Interviewer: A tyrosine on one helix of the target is gripped by two loops of a nanobody at once. The target is an SUF system Fe-S cluster assembly protein from Pseudomonadota, with this sequence: MGSLKDKIILEIKKIYDPEIPVNIYELGLIYKIDVKNDKKVIIEMTLTTPNCPVADSLPKMVKDNILKLAEVNDVEVKLVWDPPWTKEKMSEAARLELNL

The nanobody, our binder, starts as: QVQLVESGGGLVQAGDSLRLSCAASGRSSSNYATGWFRQALGKEREFVAVISRLFGDIYYTDSVKGRFTISRDNAKNTVYLQMNSLKPEDTAVYYCAREEGFDDETYSDPAAYDYWGQGTQVTVSS

How do the two fit together?

Designer: Every effect I describe comes from a predicted structure, and neither structures nor outcomes have been confirmed by experiment. Numbering runs sequentially along each chain, with no antibody scheme. That tyrosine is the target's Tyr25, hydrogen bonded by the binder's Ser30 and Asn31 in CDR1 and Glu100 in CDR3. CDR2 lies against the target's Tyr31, Pro83 and Lys89, while acidic CDR3 residues pair with its Lys5, Lys32 and Lys36. Each candidate is compared with the template, the best design so far.

Interviewer: What happens with S29G/F55L/D103E, one change in each binding loop?

Designer: Computed binding goes down. In the template, the binder's Ser29 only grazes the target, Phe55 rests on the target's Tyr31 and Pro83, and Asp103 sits near the like-charged target Asp34. The candidate has no reliable pose, so I cannot describe new contacts or blame any single change.

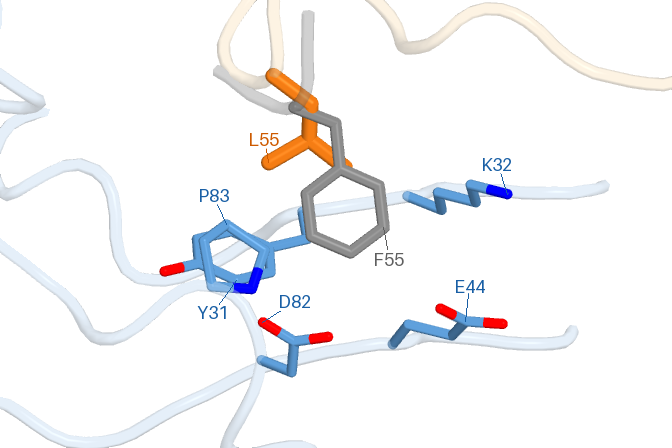
F55L beside target Tyr31, Lys32 and Pro83, with the old side chain gray, the new one orange and target residues blue. The close-ups each come from a single predicted structure, whose polar contacts are dashed; a bond that most other predictions lack is treated as absent in the text.

Interviewer: And L54Q, in CDR2?

Designer: The calculation strongly disfavors it. The binder's Leu54 lies against the target's Tyr31 and Lys89, and its backbone hydrogen bonds to that lysine. With glutamine, the prediction settles on no dependable arrangement. An aromatic ring and a lysine's carbon chain offer a greasy surface, which probably suits leucine better than a polar amide.

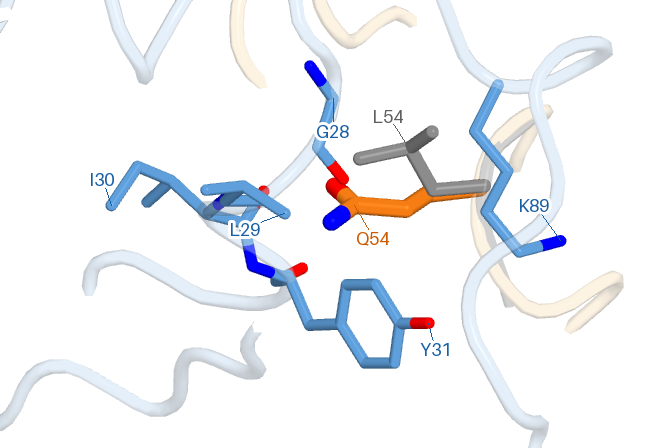
L54Q laid onto the earlier design's pose, near target Gly28, Tyr31 and Lys89.

Interviewer: What about D104Y, in CDR3?

Designer: The modelled interface improves, and this becomes the template. The binder's Asp104 forms a salt bridge with the target's Lys32 but also sits near its Asp34. Tyrosine gives up the bridge and leans on Lys32 instead, so relief from repulsion, plus packing, may outweigh the lost pairing. Elsewhere, the binder's Phe55 gains contact with target Lys89 and Glu100 with target Tyr25, while Ser30 shifts its hydrogen bond from the Tyr25 backbone to that of Lys89.

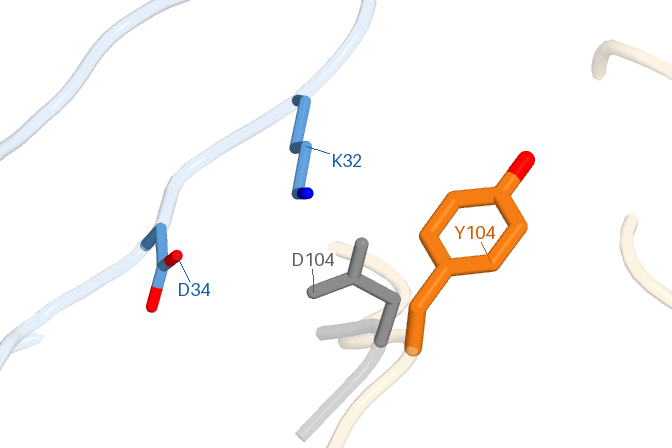
D104Y with target Lys32 and Asp34.

Interviewer: How does Y104M/D114Y/Y115G fare, all in CDR3?

Designer: Computed binding drops sharply. The binder loses the ring that Tyr104 lays against target Lys32, the charge of Asp114 near target Asp6, and Tyr115, which has no consistent target contact. No trustworthy pose emerges, and this candidate cannot separate the effects.

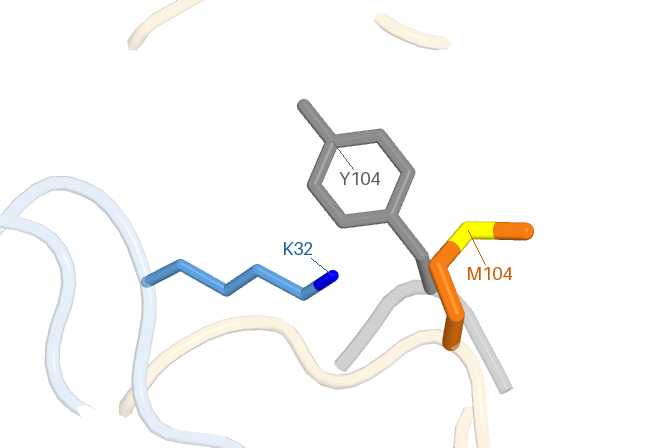
Y104M next to target Lys32.

Interviewer: Back in CDR2, what does R53F do?

Designer: The modelled interface deteriorates badly. The binder's Arg53 hydrogen bonds to the backbone of the target's Glu88, Lys89 and Met90, and also lies along Lys89. Arginine is well suited to donating hydrogen bonds to a cluster of backbone carbonyls. A phenylalanine ring cannot do that, which likely explains why the candidate finds no convincing placement.

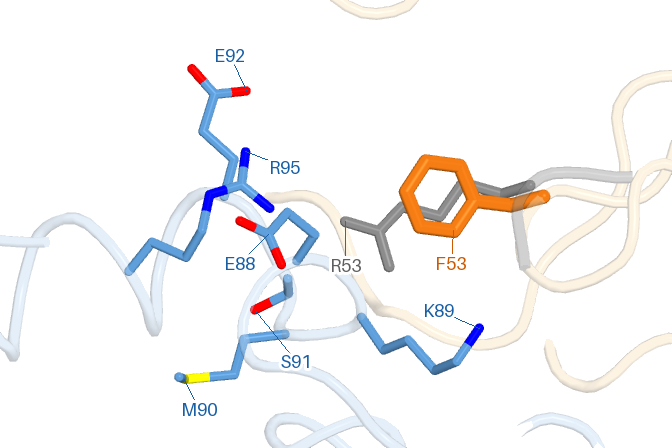
R53F near target Glu88, Lys89, Met90 and Arg95.

Interviewer: What comes of D114E?

Designer: It is heavily disfavored by the calculation. The binder's Asp114 is close to the target's Asp6, and glutamate keeps the negative charge on a longer side chain. The pose becomes uncertain, and that lone unfavorable contact does little to explain so large a loss.

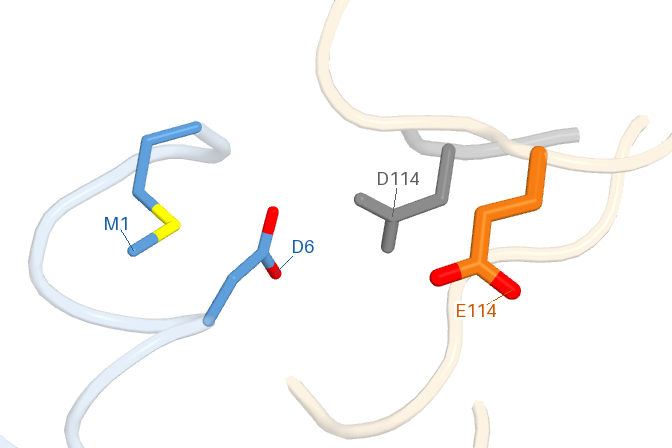
D114E with target Met1 and Asp6.

Interviewer: And S28D, in CDR1?

Designer: Computed binding is about level, so the template stays. The binder's Ser28 just brushes the target's Glu26, Ser91 and Ala93. Aspartate hydrogen bonds to the backbone of target Glu92 and Ala93 and rests against Glu92. Perhaps the cost of taking a charged group partly out of water cancels what those contacts earn.

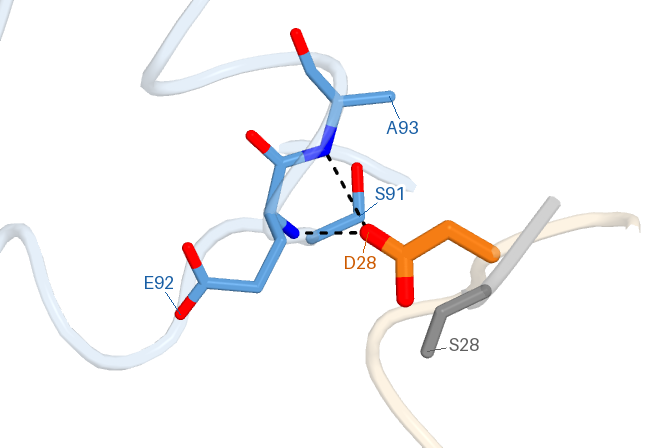
S28D beside target Ser91, Glu92 and Ala93.

Interviewer: How about D114R?

Designer: Computed binding falls steeply. On paper, replacing the binder's Asp114 with arginine turns repulsion from the target's Asp6 into attraction. Yet the candidate has no credible pose, so there is no evidence that such a pair forms.

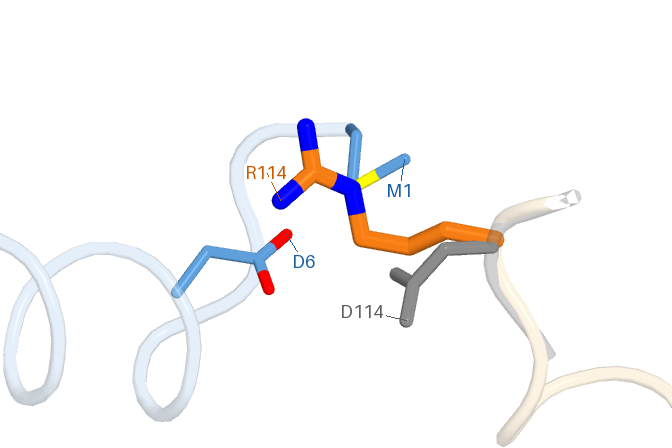
D114R laid onto the earlier design's pose, with target Met1 and Asp6.

Interviewer: And D114Y on its own?

Designer: The calculation weighs heavily against it. Tyrosine removes the charge near the target's Asp6, but the binder's placement is again unresolved. This change is therefore damaging even without Y104M and Y115G, though that does not clear either of them.

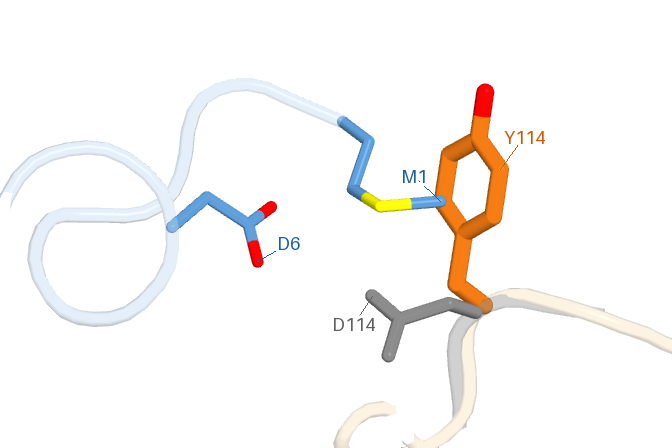
D114Y laid onto the earlier design's pose, near target Met1 and Asp6.

Interviewer: What does S30T do in CDR1?

Designer: The modelled interface gets much worse. In this template, the binder's Ser30 nestles against the target's Glu26 and Ser91 and hydrogen bonds to the Lys89 backbone. Threonine keeps a hydroxyl but adds a methyl branch, and no firm pose results. I infer that there is little spare room here.

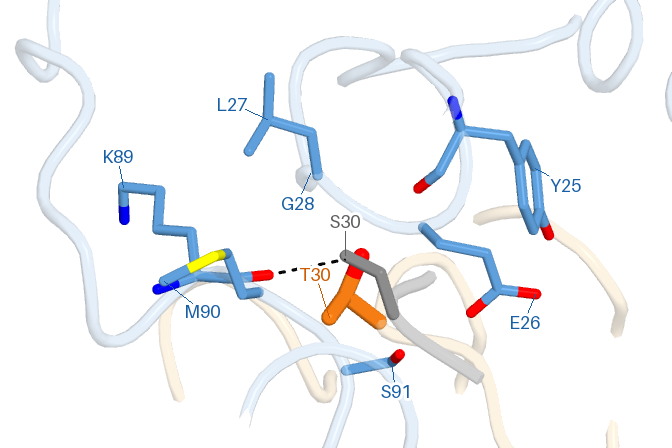
S30T among target Tyr25, Glu26, Lys89 and Ser91.

Interviewer: And S30K?

Designer: That is strongly disfavored by the calculation. Lysine might in principle pair with the target's Glu26, but it replaces the compact hydroxyl of the binder's Ser30 with a long chain, and the pose cannot be trusted. Both results at this position fit a snug space that needs a small residue.

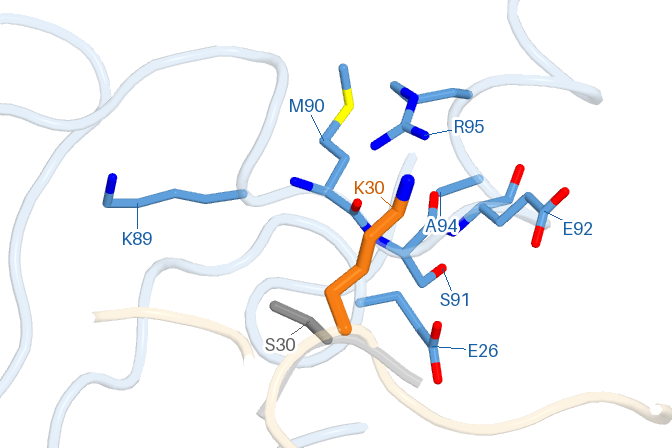
S30K laid onto the earlier design's pose, near target Glu26, Lys89 and Ser91.

Interviewer: Where does D114S leave things?

Designer: Computed binding goes far down. Serine removes the charge near the target's Asp6 without adding bulk, and still no reliable pose appears. Longer, positive, aromatic and small replacements all lose, which target contacts do not explain. The binder's Asp114 may help hold CDR3 in shape, but that is conjecture.

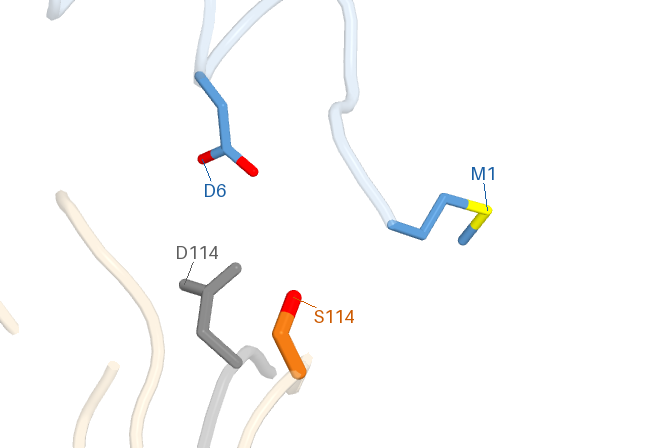
D114S with target Met1 and Asp6.

Interviewer: What is the result of F55T, in CDR2?

Designer: Computed binding goes up substantially, and the change joins D104Y in the template. The binder's Phe55 touches the target's Tyr31, Pro83 and Lys89, and threonine keeps only Tyr31 and Pro83. Next door, the binder's Leu54 gains packing against target Gly28 and regains its backbone hydrogen bond to Lys89, while Ser30 returns from the Lys89 backbone to that of Tyr25. The smaller side chain may let the loops seat better. Leucine appeared here only alongside other changes, so it is no fair test of size.

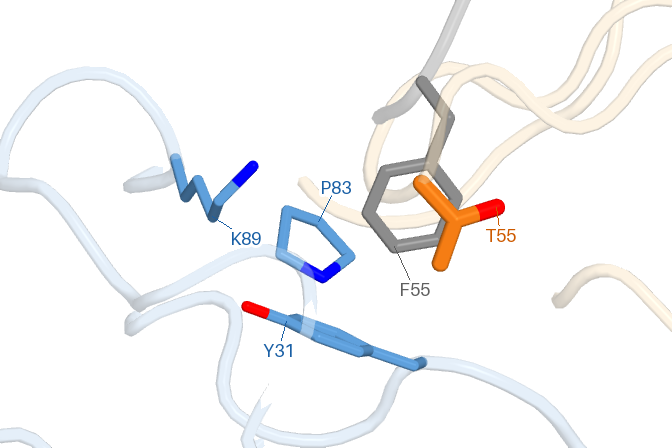
F55T with target Tyr31, Pro83 and Lys89.

Interviewer: What about E100D/Y104D/E105D, in CDR3?

Designer: The calculation favors it, and it becomes the template. The binder's Asp100 keeps the backbone hydrogen bond to target Lys5 but loses the bond to Tyr25, as does Gly101. Asp104 restores the salt bridge with target Lys32 and bonds through its backbone to Asp34, despite lying near the negative charges of Asp34 and Glu44. The binder's Asp105 retains the bridge to target Lys36 with less packing than glutamate had.

Tyrosine at 104 was preferred earlier, so the better residue may depend on its neighbors, or the other changes may cover a cost of reverting. No single change can take the credit.

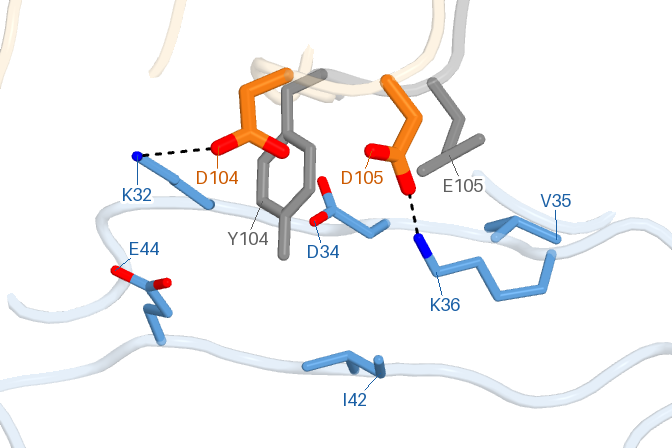
Y104D and E105D beside target Lys32, Asp34, Lys36 and Glu44.

Interviewer: How does S29R turn out in CDR1?

Designer: The modelled interface deteriorates markedly. The binder's Ser29 only skims the target's Tyr25, Glu26 and Ser91. Arginine reaches a salt bridge with target Asp6 and lies against Ile9 and Tyr25, but also approaches the positive Lys13. That repulsion, or the cost of accommodating a long side chain, may outweigh the added contacts.

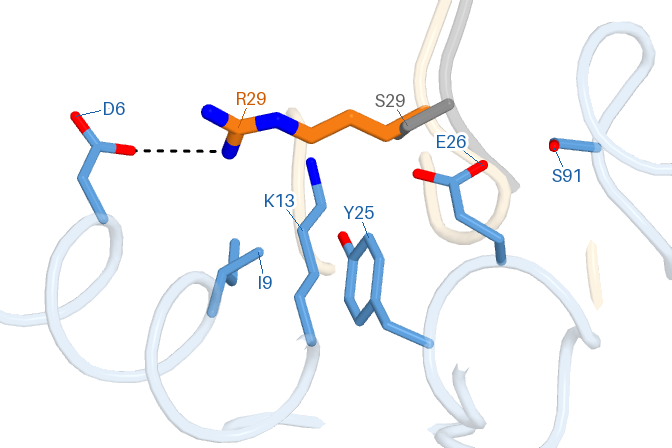
S29R near target Asp6, Ile9, Lys13 and Tyr25.

Interviewer: And L54S?

Designer: Computed binding declines by a wide margin. Serine keeps the backbone hydrogen bond to target Lys89 and contact with Tyr31, but loses leucine's packing against Gly28 and Lys89. The binder's Ser28 gains a bond to the target's Ala93 backbone and Asp104 moves clear of target Glu44, without making up the difference. Together with glutamine, this suggests that position 54 needs hydrophobic bulk.

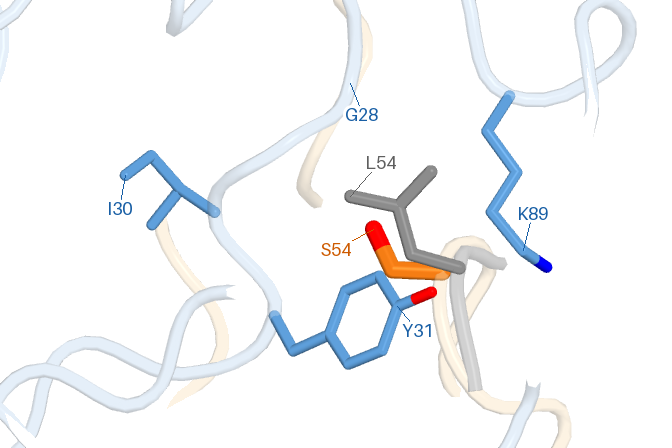
L54S with target Gly28, Tyr31 and Lys89.

Interviewer: What does F102L do in CDR3?

Designer: It is sharply disfavored by the calculation. The binder's Phe102 lies on the target's Lys32 and makes a backbone-to-backbone hydrogen bond with Ile33. Leucine loses both and makes only glancing contact, although the binder's Asp105 does escape the charge of target Asp34. The flat ring probably holds the loop against this strand so that the backbones can pair.

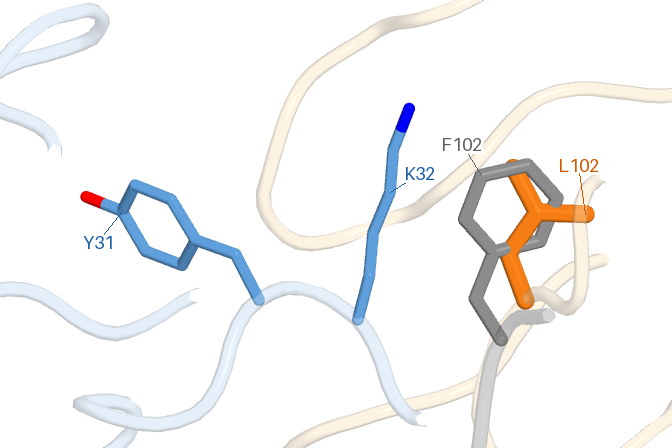
F102L beside target Tyr31 and Lys32.

Interviewer: Which design comes out best overall?

Designer: The one carrying F55T/E100D/E105D, with position 104 back at its original aspartate. Its modelled interface is confident and much better than the start's. Its sequence is: QVQLVESGGGLVQAGDSLRLSCAASGRSSSNYATGWFRQALGKEREFVAVISRLTGDIYYTDSVKGRFTISRDNAKNTVYLQMNSLKPEDTAVYYCAREDGFDDDTYSDPAAYDYWGQGTQVTVSS

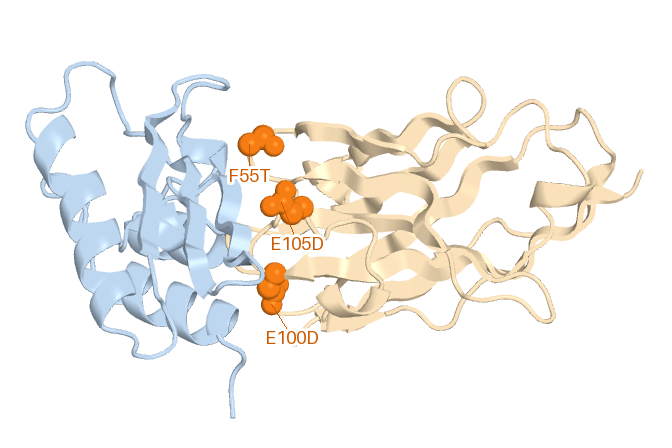
The final complex, with the target pale blue, the binder pale orange and side chains that differ from the start as orange spheres.

Interviewer: So what does this target want from a binder?

Designer: In CDR1, the predictions favor a small Ser30, with Asn31 beside it bonding to the target's Tyr25 and Ile30. In CDR2, they favor Arg53 donating hydrogen bonds to the target backbone from Glu88 to Met90, hydrophobic Leu54 against target Gly28, Tyr31 and Lys89, and compact Thr55 on target Tyr31 and Pro83. In CDR3, they favor aromatic Phe102 against the target strand at Lys32 and Ile33. Acidic binder residues meet the target's lysines in the best model: Glu99 with Lys5, Asp57 and Asp104 with Lys32, and Asp105 with Lys36.

The predictions argue against enlarging binder position 30, putting arginine at 29, making 54 polar, or giving up Arg53 or Phe102. They also favor leaving the binder's Asp114 alone, even though it sits near a like charge.